User: The target is a transglycosylase SLT domain-containing protein from Nocardia nova: MVGIVTYLALAGGSMAHAAEGGTDWNGTKSQNHSWMKVSRAELATKTVDRACDELDLGDQCNNLVPLIVNEKSNHPNANGYWAENYFSPWRTRSGTW

The starting binder is an antibody Fv: VH: EVQLQQFGAELVKPGASVKISCKASGYNFTLYFMDWVKQSHGKSLEWIGDIFALLDKTVYNQKFKGKATLTVDKSSSTAYMELRSLTSEDTAIYYCAREYGWGMDHWGQGTSVTVSS VL: DIVMTQSPSSLSVSAGEKVTMSCKSSQSLYDSIFGDNALAWYQQKPGQPPKLLISGASTRASGVPDRFTGSGSGTDFTLTISSVQAEDLAVYYCQNNLGPPLTFGAGTKLELK

Structure prediction before any mutation:
Amino acid sequence: MVGIVTYLALAGGSMAHAAEGGTDWNGTKSQNHSWMKVSRAELATKTVDRACDELDLGDQCNNLVPLIVNEKSNHPNANGYWAENYFSPWRTRSGTW
Amino acid sequence: EVQLQQFGAELVKPGASVKISCKASGYNFTLYFMDWVKQSHGKSLEWIGDIFALLDKTVYNQKFKGKATLTVDKSSSTAYMELRSLTSEDTAIYYCAREYGWGMDHWGQGTSVTVSS
Amino acid sequence: DIVMTQSPSSLSVSAGEKVTMSCKSSQSLYDSIFGDNALAWYQQKPGQPPKLLISGASTRASGVPDRFTGSGSGTDFTLTISSVQAEDLAVYYCQNNLGPPLTFGAGTKLELK
């Protein structure tokens, strides 16, 4: 029986087996942004959707998940994937590590 | 392979408008900003603005608000820039470029716009 | 707007020499969430579009020779060409990628003697 380990991460928190993410409503980079990082190892056991749901980012997963799925498709052997979205002005970015 | 195709020249009269195109291929067009950059002869590069194709979200350099309008056609993976009320100061090469990570990683060959009477 | 200041405006060197050029931003470009500097370097050869050389202040783009090195952090950045080749004749631009407007420096023109 294969066990699935899932964790919730809140803003600024991380777990050994979980993606990282958060929302920075008063951040210095531009006010009100959301971000997510997830390793390739994490995605070996769960989908990007599920990893984002575990971060409790709500509707922000609609902006982040497609970007990470796209990065994984383009760079399947990267160590990990990240995405961010700024609310005002609206912008987004993604990449790998 | 990521490619951005632009056509090379437009000759237009003062007061007219021009709409130039940038056809993208080799990647998911809807998930990246397309940037537009102006370069007058022998001058530095000026960022005009960009558009995120999935949501039609645009950001303009304030200098080019009212001058430039950015649009996309998602079905043909084509970005457009319209320049209105052309003057000799609009004579330049106009590039499209894909924004990825911390840079513009692919550029079109540019469209030369010449405004003369 | 973030102002990008490049120096010198031009350089004239012989092939094989080491070249450094400076780019300074009016605000820090450091992103603490991702640990990168939002700074890009471009090479523009005569008659060609710009080409990305360096992203994130220090990451070489695919196909860029090892002689090109980006360094620096915060507000002070350097592009180094360790042994200039004839094909390196170009103008080099730095660019803010932290947020709109995505401003460019005025460029450093590299000429070969």

Where do they meet?

Expert: The heavy chain covers the target's Trp90 to Gly95 stretch and helical residues around Asn70. The light chain reaches target Trp35, Lys37 and Trp82, and both chains meet target Arg91 and Arg93. Numbering is sequential along each chain. None of these binders has been made or tested, so every structure and binding effect is a prediction.

User: What does heavy-chain Gly101Leu + light-chain Leu102Met do?

Expert: The glycine's backbone hydrogen-bonds to target Arg93, and the leucine grazes Arg91. The pair is predicted to weaken binding. The pose shifts, both new residues make only faint contact, and backbone bonds to target Arg93 and Lys37 disappear. There may be little room for a side chain at the glycine.

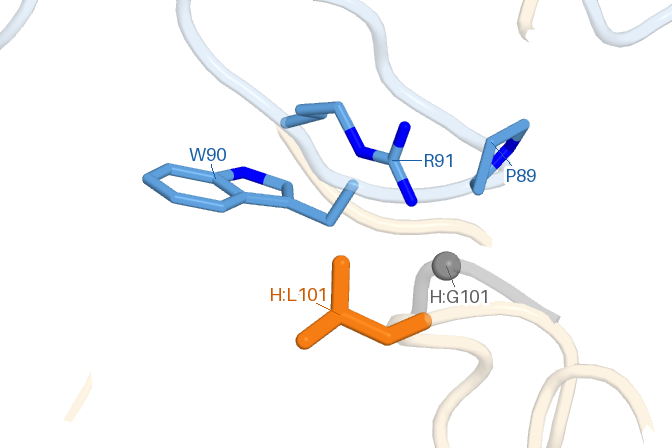
Heavy-chain Gly101Leu near target Pro89, Trp90 and Arg91, with the old binder overlaid on the new pose (old side chain gray, new orange, target blue). Dashes in these pictures mark polar contacts in a single prediction; the discussion ignores those that don't recur across predictions.

User: And heavy-chain Phe33His + light-chain Leu102Phe?

Expert: Phe33 lies against target Trp90, Arg91 and Thr92, while Leu102 only brushes Arg91. This is a predicted gain and becomes the best design so far. Histidine keeps the packing and adds hydrogen bonds to target Thr92, including its backbone. The new phenylalanine rests on target Arg91, though light-chain Pro100 loosens there. Either change could be responsible.

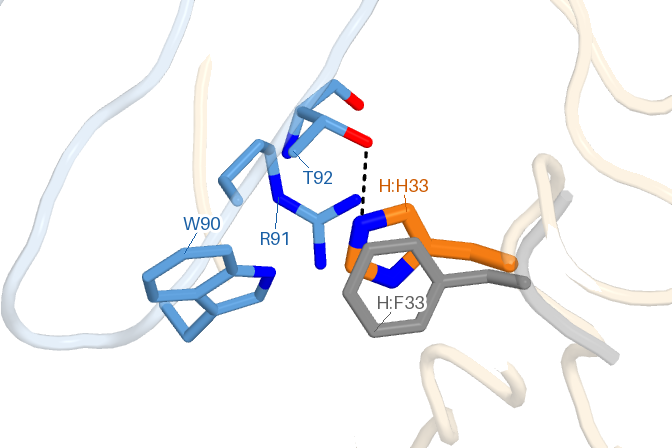
Heavy-chain Phe33His beside target Trp90, Arg91 and Thr92.

User: From there, what about heavy-chain Lys57Phe + Glu99Trp + light-chain Ile33Leu?

Expert: Lys57 touches target Trp90, Glu99 forms a salt bridge with Arg91, and Ile33 meets Trp35 and Lys37. A large loss is predicted. All three replacements pack against the target, but that bridge and the backbone bond to Lys37 go. Losing the charge may matter, even though heavy-chain Asp35 now pairs with target Arg91.

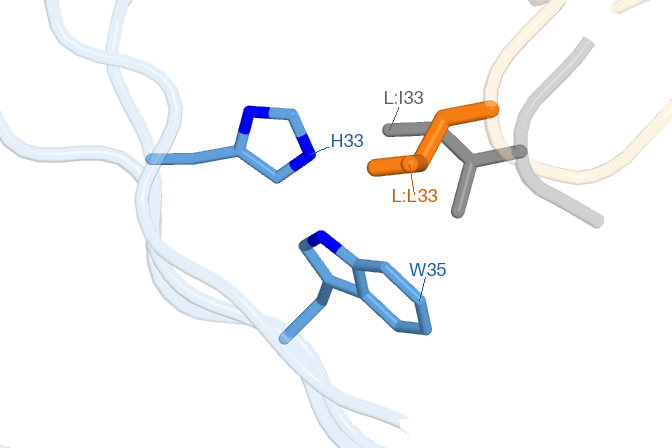
Light-chain Ile33Leu beside target His33 and Trp35.

User: How does heavy-chain Tyr32Ser + Lys57Asp + Tyr100Asn fare?

Expert: Tyr32 hydrogen-bonds to target Asn70 and Asn74, Tyr100 to Glu71 and His75, and Lys57 leans on Trp90. The trial is predicted to weaken binding greatly. No reliable pose emerges, so I can only infer that the shorter side chains cannot reach the tyrosines' partners.

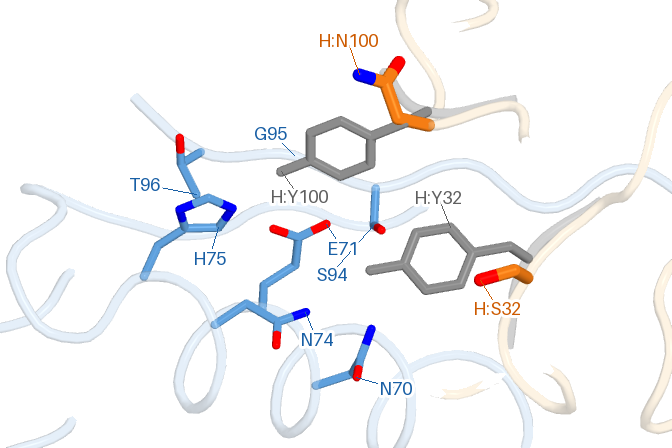
Heavy-chain Tyr100Asn and Tyr32Ser, overlaid on the earlier pose, near target Asn70, Glu71, Asn74 and His75.

User: What about heavy-chain Tyr32Phe + His33Phe + Asp50Arg?

Expert: Tyr32 bonds to the two target asparagines, His33 to Thr92, and Asp50 pairs with Arg91. The result is a large predicted loss. The antibody docks differently, with Phe32 free, Phe33 against target Trp25, Phe87 and Ser88, and Arg50 bonded to the backbone of target Gly27. A positive charge facing target Arg91 plausibly disfavors the original pose.

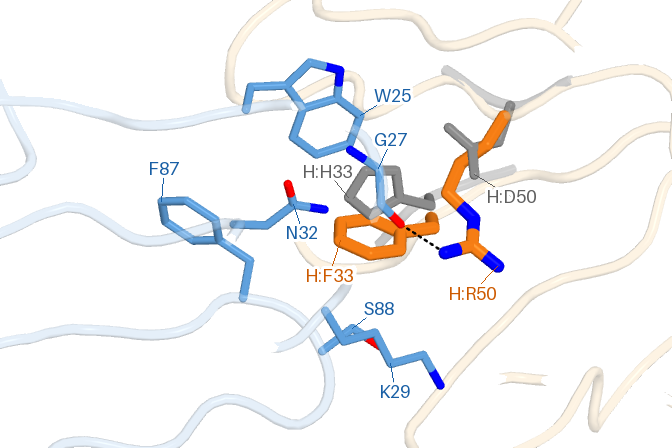
Heavy-chain His33Phe and Asp50Arg near target Trp25, Gly27 and Phe87, with the old binder overlaid on the new pose.

User: And heavy-chain Leu31Ile + Phe52Thr + Glu99Tyr?

Expert: Leu31 sits on target Pro66 and Asn70, Phe52 covers Trp90 and Thr92, and Glu99 pairs with Arg91. Predicted binding falls sharply. Isoleucine keeps its contacts, threonine has no steady partner, and tyrosine lies against both target arginines, bonding to Arg93. New bonds from heavy-chain Asp35 and light-chain Leu98 apparently cannot make up for the lost ring and charge.

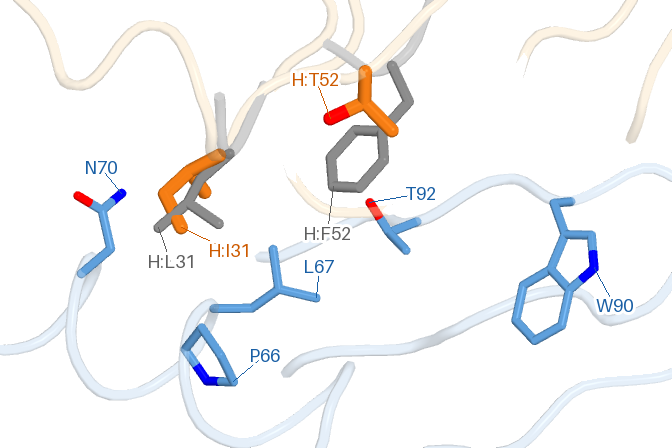
Heavy-chain Leu31Ile and Phe52Thr with target Pro66, Asn70, Trp90 and Thr92.

User: What happens with heavy-chain His33Tyr + Glu99Val?

Expert: The histidine bonds to target Thr92 and the glutamate to Arg91. This brings a large predicted loss. Tyrosine keeps only the backbone bond of those to Thr92, valine finds no steady contact, and nearby packing loosens. The missing salt bridge is again a likely contributor.

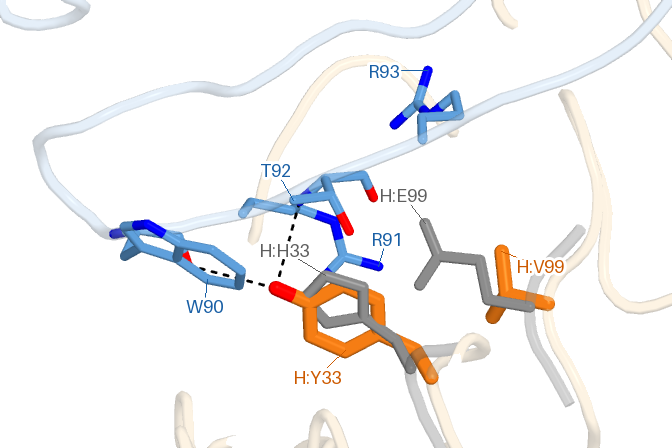
Heavy-chain His33Tyr and Glu99Val along target Trp90 to Arg93.

User: And heavy-chain Leu31Ile + light-chain Asn97Asp?

Expert: Leu31 touches target Pro66 and Asn70, and Asn97's backbone bonds to target Arg93. Together the changes are predicted to weaken binding. Aspartate keeps that bond and adds a salt bridge to Arg93, but isoleucine leaves Pro66 and heavy-chain Tyr100 leaves target Gly95. The lost packing may outweigh the new charge pair.

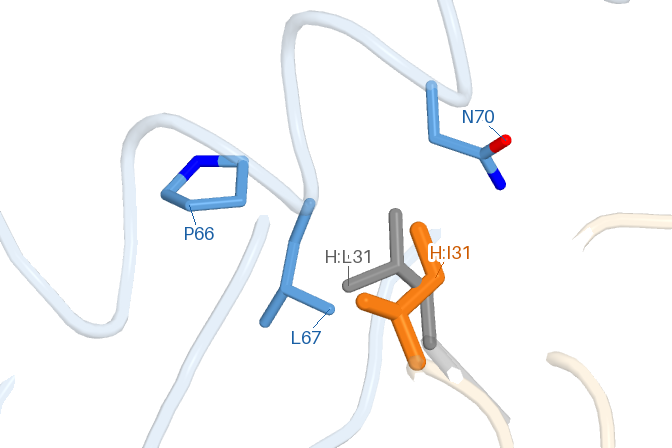
Heavy-chain Leu31Ile beside target Pro66, Leu67 and Asn70.

User: What of heavy-chain Leu55Ile + Tyr100Phe + light-chain Phe102Thr?

Expert: Leu55 rests on target Trp90, Tyr100 bonds to Glu71 and His75, and Phe102 lies against Arg91. The predicted loss is large, and the antibody cannot be placed with confidence. Phenylalanine lacks the tyrosine's hydrogen-bonding hydroxyl, one possible cause among the three changes.

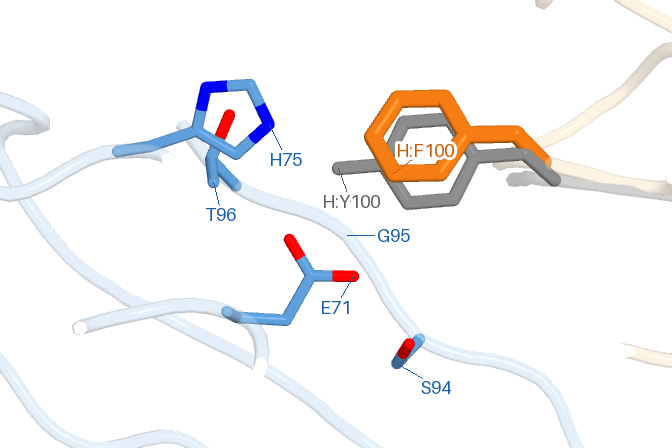
Heavy-chain Tyr100Phe, overlaid on the earlier pose, near target Glu71, His75 and Gly95.

User: How about heavy-chain Phe52Asn + Lys57Phe?

Expert: Both old residues touch target Trp90, and Phe52 also reaches Thr92. Binding is predicted to weaken. Phe57 stays on Trp90, but Asn52 merely skims Thr92. Despite added light-chain contacts, the ring at position 52 seems to be missed.

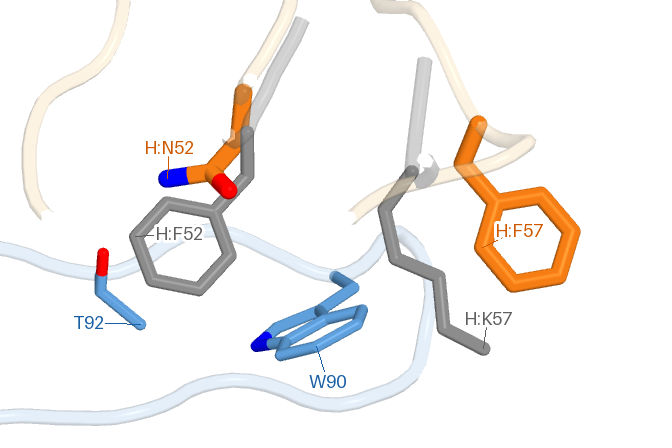
Heavy-chain Phe52Asn and Lys57Phe with target Trp90 and Thr92.

User: And heavy-chain Tyr32Lys + Phe52Ser + Leu55Val?

Expert: Tyr32 bonds to target Asn70 and Asn74, while the other two meet Trp90. A large predicted loss follows, with no dependable pose. Removing the tyrosine while shrinking two hydrophobic side chains probably undermines both patches.

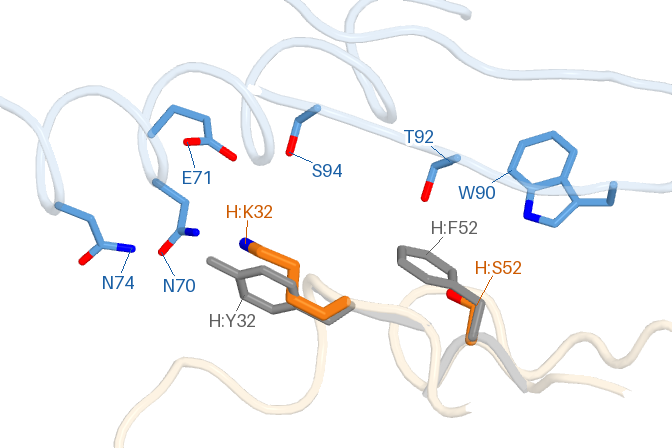
Heavy-chain Tyr32Lys and Phe52Ser with target Asn70, Asn74, Trp90 and Thr92.

User: What does heavy-chain Leu31Ile + Lys57Asp + light-chain Ile33Phe give?

Expert: Leu31 contacts target Pro66 and Asn70, Lys57 contacts Trp90, and Ile33 contacts Trp35 and Lys37. These changes are predicted to weaken binding severely. The placement is too uncertain for contacts to explain why.

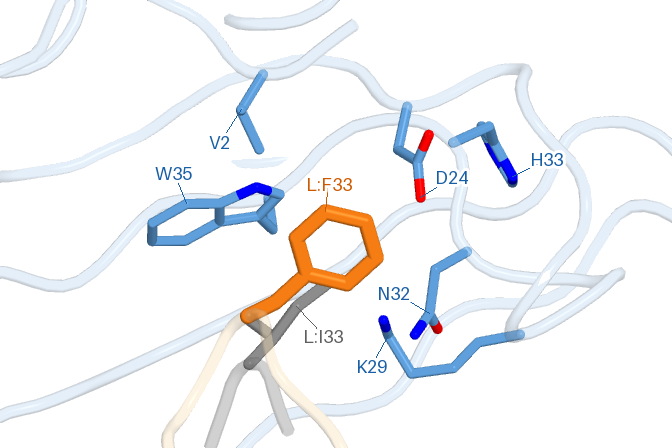
Light-chain Ile33Phe near target Asn32, His33 and Trp35.

User: And heavy-chain Phe52Tyr + light-chain Tyr30Leu + Ile33Thr?

Expert: Phe52 covers target Trp90 and Thr92, Tyr30 has no steady partner, and Ile33 meets target Trp35 and Lys37. The trial is predicted to strengthen binding and becomes the best design so far. Tyr52 preserves the ring's packing, Leu30 stays out of contact, and Thr33 touches target His33 and Trp35 without the Lys37 bond. A new backbone bond from light-chain Leu98 to target Arg93 may help, but it also appears in losing trials, so the contacts leave the cause open.

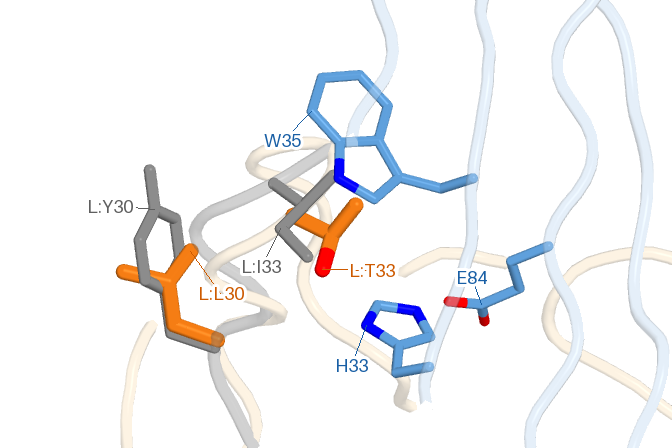
Light-chain Ile33Thr and Tyr30Leu with target His33, Trp35 and Glu84.

User: On that design, what about heavy-chain Met104Phe + light-chain Phe102Leu?

Expert: Met104 makes no lasting contact, and Phe102 rests on target Arg91. Predicted binding is about unchanged, so neither change is kept. Phe104 also lacks a partner, and leucine now packs against Arg91, while heavy-chain Tyr100 loses its bond to target His75. A ring at light-chain 102 appears dispensable here.

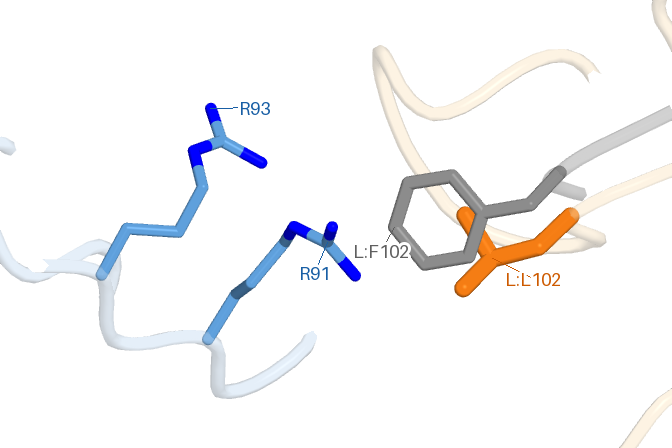
Light-chain Phe102Leu beside target Arg91 and Arg93.

User: How does heavy-chain His33Arg + Tyr100Glu + light-chain Pro100Val do?

Expert: His33 lies along target Trp90 to Thr92, Tyr100 bonds to Glu71 and His75, and Pro100 grazes Pro89 and Arg91. It is a large predicted loss. The antibody moves to another pose, where the new residues make faint contact at most. Arginine near target Arg91 and glutamate near target Glu71 would probably be repelled in the original one.

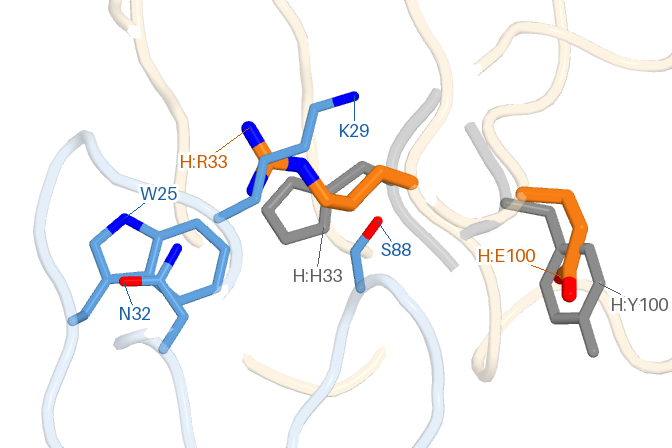
Heavy-chain His33Arg and Tyr100Glu near target Trp25, Lys29, Asn32 and Ser88, with the old binder overlaid on the new pose.

User: And heavy-chain Tyr100Asn + Gly101Tyr?

Expert: Tyr100 engages target Glu71, His75 and Gly95, while Gly101 lightly touches Trp82, Arg93 and Ser94. Predicted binding drops steeply, leaving no trustworthy pose. The pair may both remove useful bonds and crowd the loop.

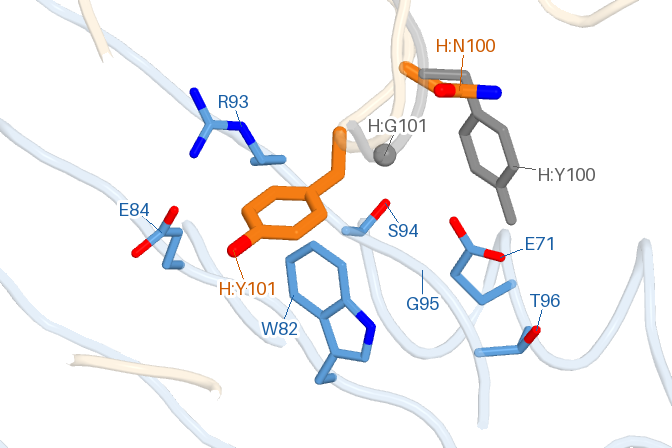
Heavy-chain Tyr100Asn and Gly101Tyr, overlaid on the earlier pose, near target Glu71, Trp82 and Arg93.

User: What about heavy-chain Lys57Phe + Trp102Phe + light-chain Thr33Ile?

Expert: Lys57 meets target Trp90, Trp102 meets Trp82 and Arg93, and Thr33 meets target His33 and Trp35. The outcome is a predicted loss. Each replacement keeps those partners, but heavy-chain His33 and Tyr52 stop packing against target Thr92, which suggests a looser fit.

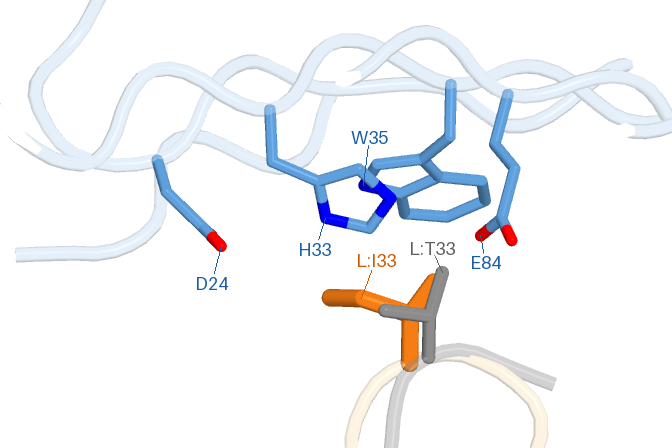
Light-chain Thr33Ile near target His33 and Trp35.

User: And heavy-chain Glu99Trp + Tyr100Asn + Gly101Glu?

Expert: Glu99 pairs with target Arg91, Tyr100 bonds to Glu71 and His75, and Gly101 skims Arg93 and its surroundings. This is predicted to weaken binding greatly. In a different pose, Trp99 meets target Lys29, Asn100 brushes Ser88, and Glu101 contacts Ser88 to Trp90 and pairs with Arg91. That bridge apparently cannot replace the original arrangement.

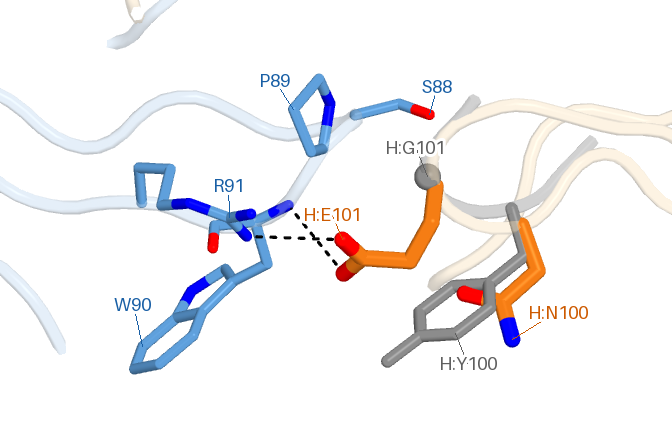
Heavy-chain Gly101Glu and Tyr100Asn along target Ser88 to Arg91, with the old binder overlaid on the new pose.

User: Which design is best overall?

Expert: Heavy-chain Phe33His + Phe52Tyr with light-chain Tyr30Leu + Ile33Thr + Leu102Phe gives a large predicted gain over the start and a confidently modelled interface: VH: EVQLQQFGAELVKPGASVKISCKASGYNFTLYHMDWVKQSHGKSLEWIGDIYALLDKTVYNQKFKGKATLTVDKSSSTAYMELRSLTSEDTAIYYCAREYGWGMDHWGQGTSVTVSS VL: DIVMTQSPSSLSVSAGEKVTMSCKSSQSLLDSTFGDNALAWYQQKPGQPPKLLISGASTRASGVPDRFTGSGSGTDFTLTISSVQAEDLAVYYCQNNLGPPFTFGAGTKLELK

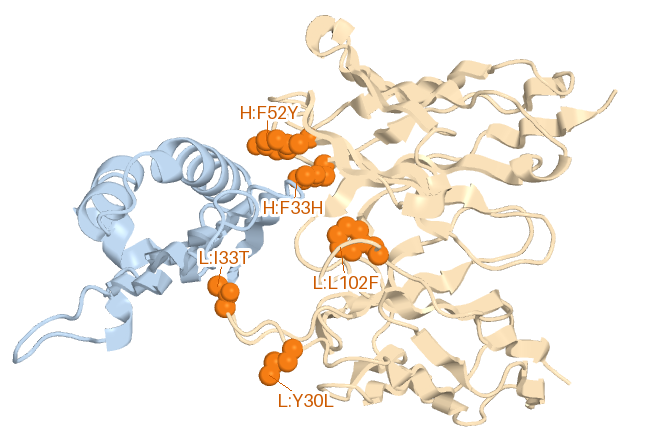
The final complex, with the target pale blue, the binder pale orange and side chains that differ from the start as orange spheres.

User: What does this target want from a binder?

Expert: The predictions favor a close fit around target Trp90 to Arg93. In the heavy chain, that means acids at 50 and 99 facing Arg91, histidine at 33 bonding to Thr92, an aromatic ring at 52 over Trp90, and tryptophan at 102 against Trp82 and Arg93. Heavy-chain tyrosines at 32 and 100 supply hydrogen bonds to the target's Asn70 to His75 patch. The light chain adds backbone bonds to target Arg93, a hydrophobic residue at 102 against Arg91, and packing from Thr33 and Phe34 around target Trp35.

The predictions disfavor removing those acids or tyrosines, shrinking heavy-chain 52, enlarging heavy-chain Gly101, or placing like charges near target Arg91 and Glu71. Every trial combines changes, so these preferences for individual positions remain inferences.